How does a binder hold a surface that is greasy in one spot and charged in the next? That is the problem posed by RsmD from an unclassified Acetobacteraceae, the enzyme that methylates guanine 966 of 16S rRNA. The site pairs a helix carrying A82, L85, K86, T89 and E93 with a strand running V101, R102, L103, F104. W118 adds a broad aromatic surface nearby, and E99 a negative charge. A good binder has to fill the nonpolar patches, answer the charges and satisfy the strand's polar backbone.

The target sequence: MSLRISGGSFKNLHLNTPPGRETRPTSERARSAIFDMLRFASWGGETLFTGTVLDGFAGTGALGLEALSRGCASAYFFEKNAKALKALTMNIERCKMAEKVRLFASDILRPPIFKKSWGMPLPNLIFLDPPYGKNLIPKSLAALKKAGWLEHPDLLIVGETGEDEIFKNVLSADNLLEERRFGAAMVRFWHPNKS

The binder is a nanobody, numbered here sequentially from its first residue. Its three variable loops are CDR1, CDR2 and CDR3.

The starting nanobody: QVQLVESGGGLVQPGRSLRLSCAASGYISYHNISAWYRQAPGKQRELVASIFDGGITLYADSVKGRFTISRDNGKNTVYLQMNSLKPEDTAVYYCNVDLERYWGQGTQVTVSS

The two are predicted to dock like this:
Amino acid sequence: MSLRISGGSFKNLHLNTPPGRETRPTSERARSAIFDMLRFASWGGETLFTGTVLDGFAGTGALGLEALSRGCASAYFFEKNAKALKALTMNIERCKMAEKVRLFASDILRPPIFKKSWGMPLPNLIFLDPPYGKNLIPKSLAALKKAGWLEHPDLLIVGETGEDEIFKNVLSADNLLEERRFGAAMVRFWHPNKS
Amino acid sequence: QVQLVESGGGLVQPGRSLRLSCAASGYISYHNISAWYRQAPGKQRELVASIFDGGITLYADSVKGRFTISRDNGKNTVYLQMNSLKPEDTAVYYCNVDLERYWGQGTQVTVSS
């Protein structure tokens, strides 16, 4: 079964993945559950889906494209792997979302300084789904903060790690909204600019 | 306010080479990806090659090893070197900047004996 968008305006659109790989059902279910929480949890709401999303470790773009399908106005994608970039660009085309997307073929640990001149707003929703076990979420947050990406007053960050990975919150404890396990993943939600 | 002008197309025999150029004019505030697409008669437009800021390149399987995309940022120009041309490479070739945001008018490439 291929990887697909689970809700929104292009629900069931199949995403390109590397040849010979099966789309994992748990991954699709986890994504759907994350987006249900973003919409329905007491700390969430439909207004999250009116702004701009950043998909920091985009891969095929499943998280950022799901957010666009569910109403986000625009998206930033970071991805540095050539095979993933090929799949990502094909998926953006299939969703017909190219005009709403800015893609950076670079390491999120060295992001460009945010520029209002790009004509797309600061993200109010950020997904960080790095390879597990490399402490990349804290490093990504530090780099993004230094480059001016974390400044939206209502910013919500979603971070994913493996269940065996010791994750220490590098943000204030008051910024953590929720932790939840989805299969082999631990997902955390923050409002870094609210207390 | 960005204009893209393609050049270098034409009629060539199989096995020969062409070099396409795409010159951009105007200001591009976020220029992360440039690409060449092509559309043959009766077919959908397809990606041929992409080049990202920082130098990563992607190619369609049908042209890998024969075509080379490159960029000269000093001249704001993207190139497609097309070697070992085949009749199935016949198409209108379009320059594209910033995914699908800016497009050129297209240049015809015809490969026939």

At the start, the binder's F52 and I56 cover nonpolar target residues, its N32 reaches the strand's backbone, and its D61 pairs with the target's K86. Every structure and ranking below is a prediction model's reading of the interface, not a laboratory measurement.

What happens with two edits in CDR1, S to F at position 29 and H to A at position 31? This mutant ranks lower than the starting design, which stays the best design so far. Before the edits, S29 only grazes the target's W118 and H31 only grazes R102. Afterwards the model finds no placement it trusts for either new residue. The edits come together, so neither can be blamed alone.

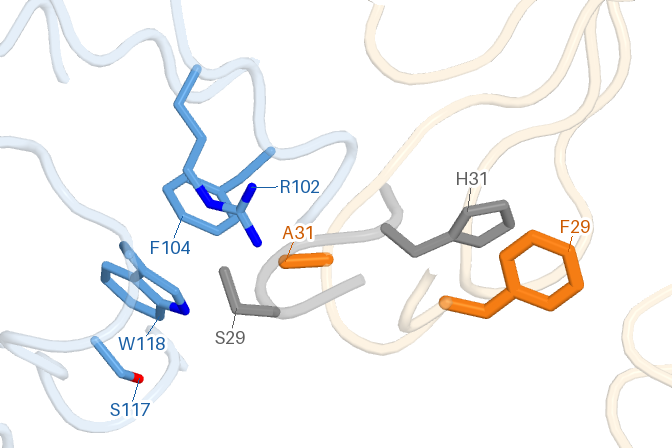
S29F and H31A near the target's R102, F104, S117 and W118, with old side chains in gray, new ones in orange and target residues in blue. Only one of the repeated predictions is pictured each time, with dashes for its possible hydrogen bonds; the text counts only contacts that most of the models share.

What about N to I at position 32, also in CDR1? It is predicted to bind worse, and the edit is dropped. The side chain of N32 hydrogen-bonds to the backbone of the target's L103. Isoleucine is nonpolar and cannot replace that bond, which probably explains the loss; the model has no reliable position for it.

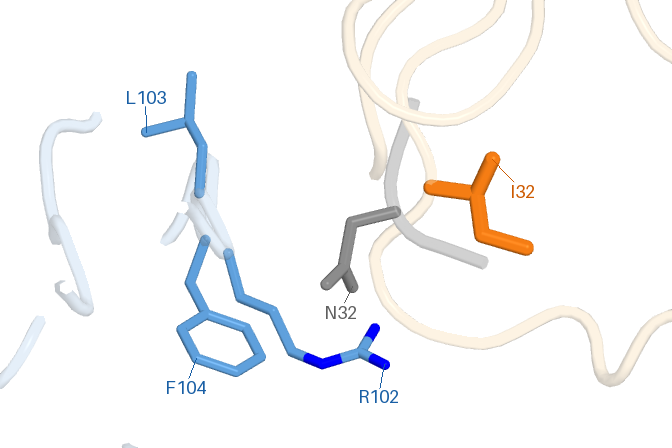
N32I beside the target's R102, L103 and F104.

Next come two edits together: I to R at position 33 in CDR1 and G to N at position 54 in CDR2. What do they do? The mutant is expected to be a stronger binder, and both edits are carried forward. N54 gains a side-chain hydrogen bond to the backbone of the target's A105 and rests against that residue, where G54 has no lasting contact. R33 makes only light contact with T89 and E93. The binder's E100 loses its contact with A98. The new hydrogen bond is the clearest gain, but the pair was never separated.

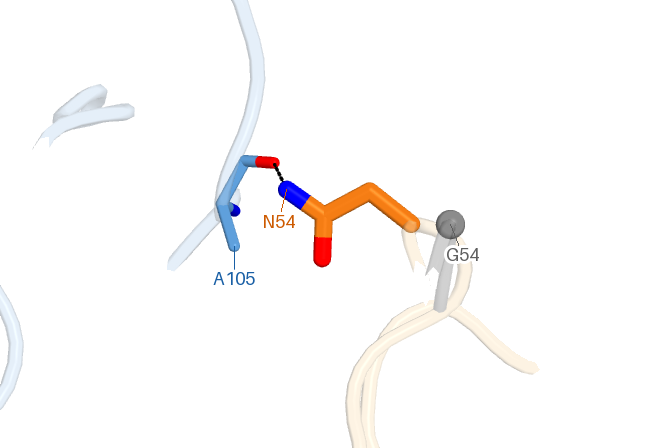
G54N next to the target's A105.

How does Y to P at position 30, in CDR1, compare? It ranks level with the best design so far and is not adopted. Y30 has only a light touch on the target's W118, and P30 has no steady contact at all. The binder shifts, so that H31 now meets F104, P112 and W118, while N32 loses F104. These gains and losses may roughly cancel.

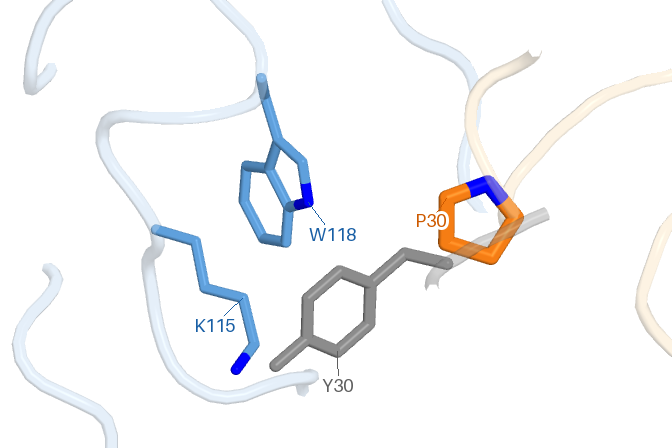
Y30P near the target's K115 and W118.

Now CDR3: what follows from L to R at position 99? By the score this mutant is far inferior, and L99 stays. The contacts do not explain the size of the drop, since L99 has no steady partner to lose and R99 has no dependable placement. An added positive charge near the target's R102 may be part of it.

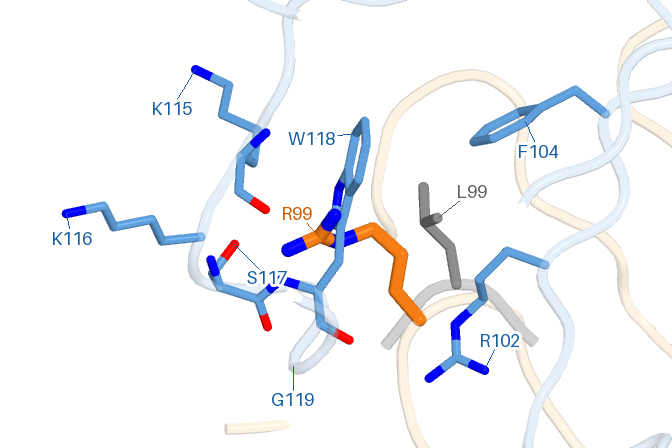
L99R near the target's R102, F104, K115, K116, S117, W118 and G119.

What if F becomes L at position 52 in CDR2 while E becomes I at position 100 in CDR3? The double mutant is predicted to bind much worse, and neither edit is kept. F52 covers the target's L85, L103 and A105, whereas E100 has no steady contact at this stage. Neither replacement is placed with confidence. Losing the aromatic ring is a plausible cause, but this test cannot separate the two edits.

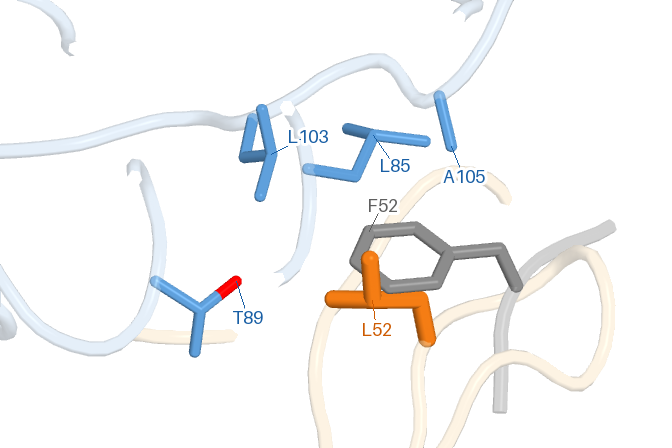
F52L beside the target's L85, T89, L103 and A105.

And D to I at position 98, in CDR3? It is expected to be a far weaker binder, so D98 remains. D98 forms a salt bridge with the target's R102. Isoleucine has no charge to offer in return, which likely accounts for much of the fall, and the model cannot settle where it sits.

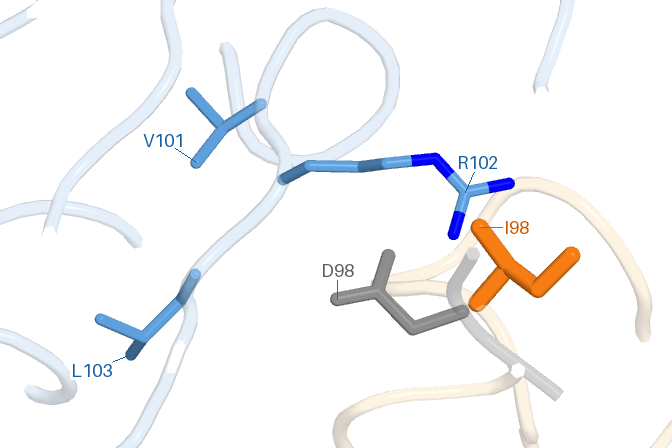
D98I near the target's V101, R102 and L103.

Back to position 99: what does L to P do? This mutant ranks far higher, and it becomes the best design so far. P99 makes a backbone hydrogen bond to the target's R102 and nestles against R102, F104 and W118, all contacts that L99 lacks. Its neighbors join in: E100 reaches W118, and the R101 side chain hydrogen-bonds to the backbone of V101. N54 gives up its packing against A105. A compact, nonpolar residue seems to suit this partly aromatic surface.

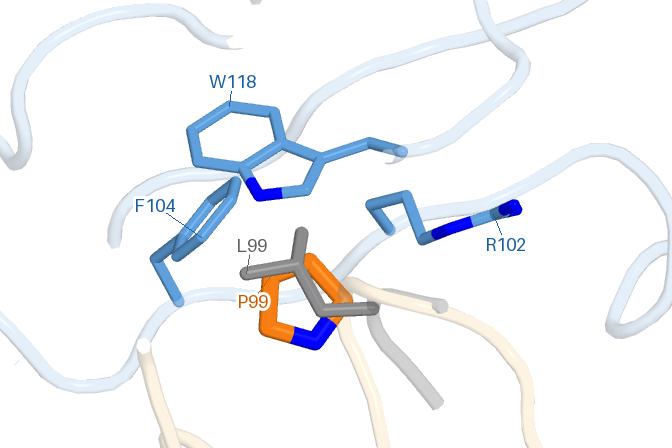
L99P beside the target's R102, F104 and W118.

Would a larger aromatic residue do as well there, with P to Y at position 99? It is much inferior by the score, and P99 stays. Y99 touches a different set of target residues, I92, A98, V101 and L103, and gives up the bond to R102 and the contacts with F104 and W118. D98 and E100 pick up new bonds to R102, yet the binder's R45 loses its salt bridge with E99, E100 leaves W118, and R101 no longer bonds to the backbone of A98. The bulkier side chain probably disturbs the arrangement around it.

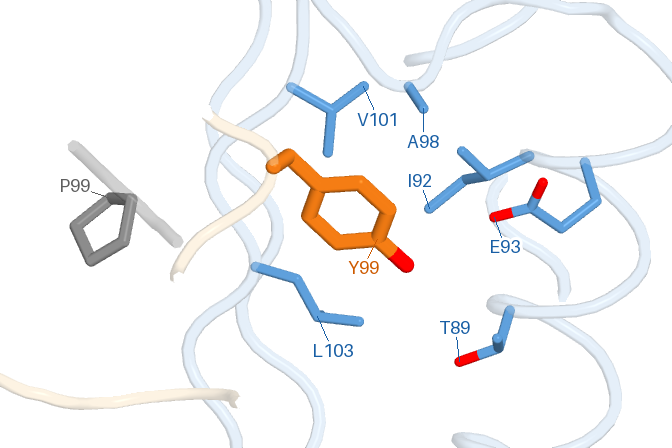
P99Y, with the old binder laid onto the new pose, near the target's T89, I92, E93, A98, V101 and L103.

Is a positive charge all that position 101 needs, or does R to K there matter? The lysine mutant is predicted to bind worse, and R101 is retained. The arginine side chain hydrogen-bonds to the backbone of the target's A98, E99 and V101; lysine keeps only the bonds to A98 and V101. Both sit uncomfortably close to the positive R102. K101 and the binder's W103 do pack on E99, but the lost hydrogen bond is a likely reason for the lower rank.

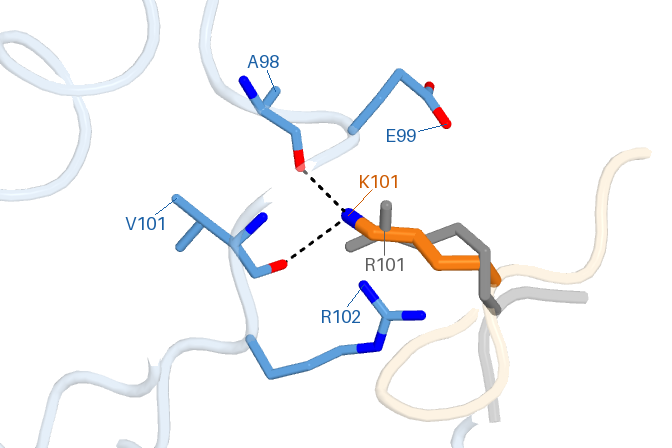
R101K beside the target's A98, E99, V101 and R102.

Can CDR2 take more bulk, with I to F at position 56? This mutant is expected to be a far weaker binder, and I56 stays. Old and new residues touch the same target pair, A82 and L85. The damage shows elsewhere: R45 loses its salt bridge with E99, L58 its contact with K86, and R101 its bond to the backbone of E99, while E100 gains only S117. The larger ring may push the binder out of its best fit.

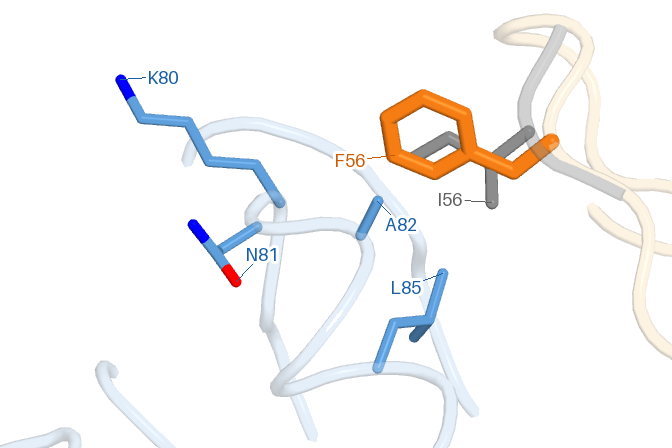
I56F near the target's K80, N81, A82 and L85.

What of a change in shape alone, L to I at position 58 in CDR2? It ranks higher, and the edit is carried forward. L58 packs against the target's K86 and T89; I58 keeps both and adds L85. That extra nonpolar contact fits the gain.

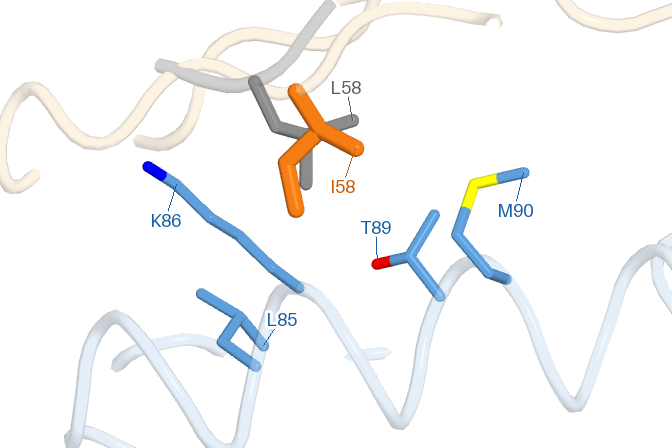
L58I beside the target's L85, K86, T89 and M90.

Does D to G at position 53, in CDR2, change anything? The two designs come out about even, and D53 is kept. The aspartate only brushes the target's A105, and glycine makes no steady contact, so little is lost.

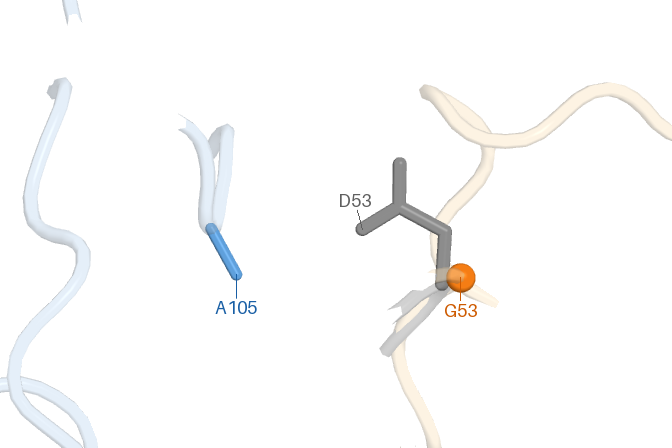
D53G near the target's A105.

What does F to S do at position 52, this time with no second edit? The mutant is far inferior by the score, and F52 stays. The phenylalanine packs on the target's L85, L103 and A105. Serine is small and polar, a poor substitute for that nonpolar cover, and the model cannot place it reliably.

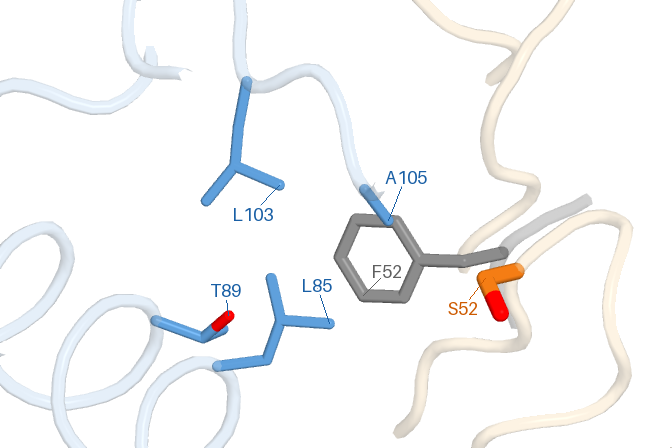
F52S beside the target's L85, T89, L103 and A105.

Finally, how does I to T fare at position 56? It is predicted to bind about as well as the best design so far, and it is not adopted. T56 keeps A82 and L85 and adds K86. N54 gains a side-chain bond to the backbone of K80 and packs on A105 again, but I58 loses L85. The changes seem to balance.

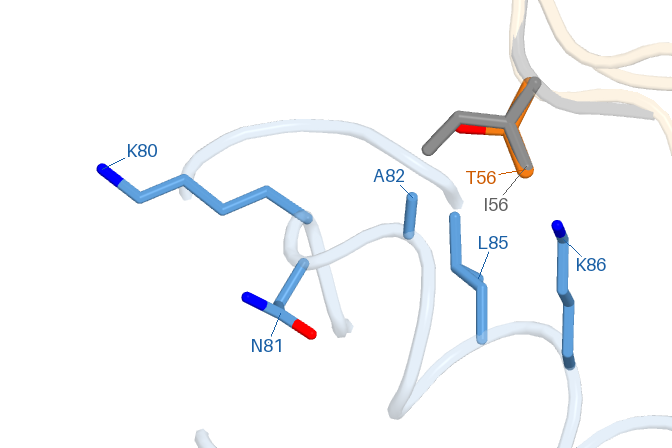
I56T near the target's K80, N81, A82, L85 and K86.

The overall best is therefore the design carrying R33, N54, I58 and P99. It is predicted to bind far better than the start, with a confidently modelled interface.

The final nanobody: QVQLVESGGGLVQPGRSLRLSCAASGYISYHNRSAWYRQAPGKQRELVASIFDNGITIYADSVKGRFTISRDNGKNTVYLQMNSLKPEDTAVYYCNVDPERYWGQGTQVTVSS

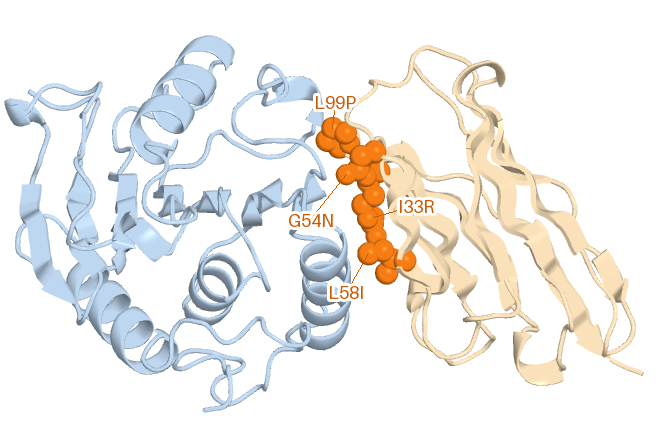
The whole final complex, with the target in pale blue, the binder in pale orange and the side chains that differ from the start as orange spheres.

What does this target want from a binder? The predictions favor a nonpolar CDR2 face against the helix and the strand. Position 52 calls for a large aromatic: serine alone fails there, and leucine fails in company with another edit. Position 56 wants a mid-sized side chain, with isoleucine and threonine about equal and phenylalanine too much. Position 58 prefers isoleucine to leucine.

The strand asks for polar partners. N32 serves the backbone of L103, D98 answers the charge of R102, and R101 reaches backbone that lysine covers less fully. N54 appears helpful at A105, though it arrived together with R33. At position 99, compact proline is favored over leucine, arginine and tyrosine.

Positions 30 and 53 look tolerant of the single edits tried. The framework contacts of Y37 with E93 and R45 with E99 are worth preserving, though neither residue was itself varied. The things to avoid are nonpolar residues in place of N32 or D98, extra bulk at 56, and arginine or tyrosine at 99.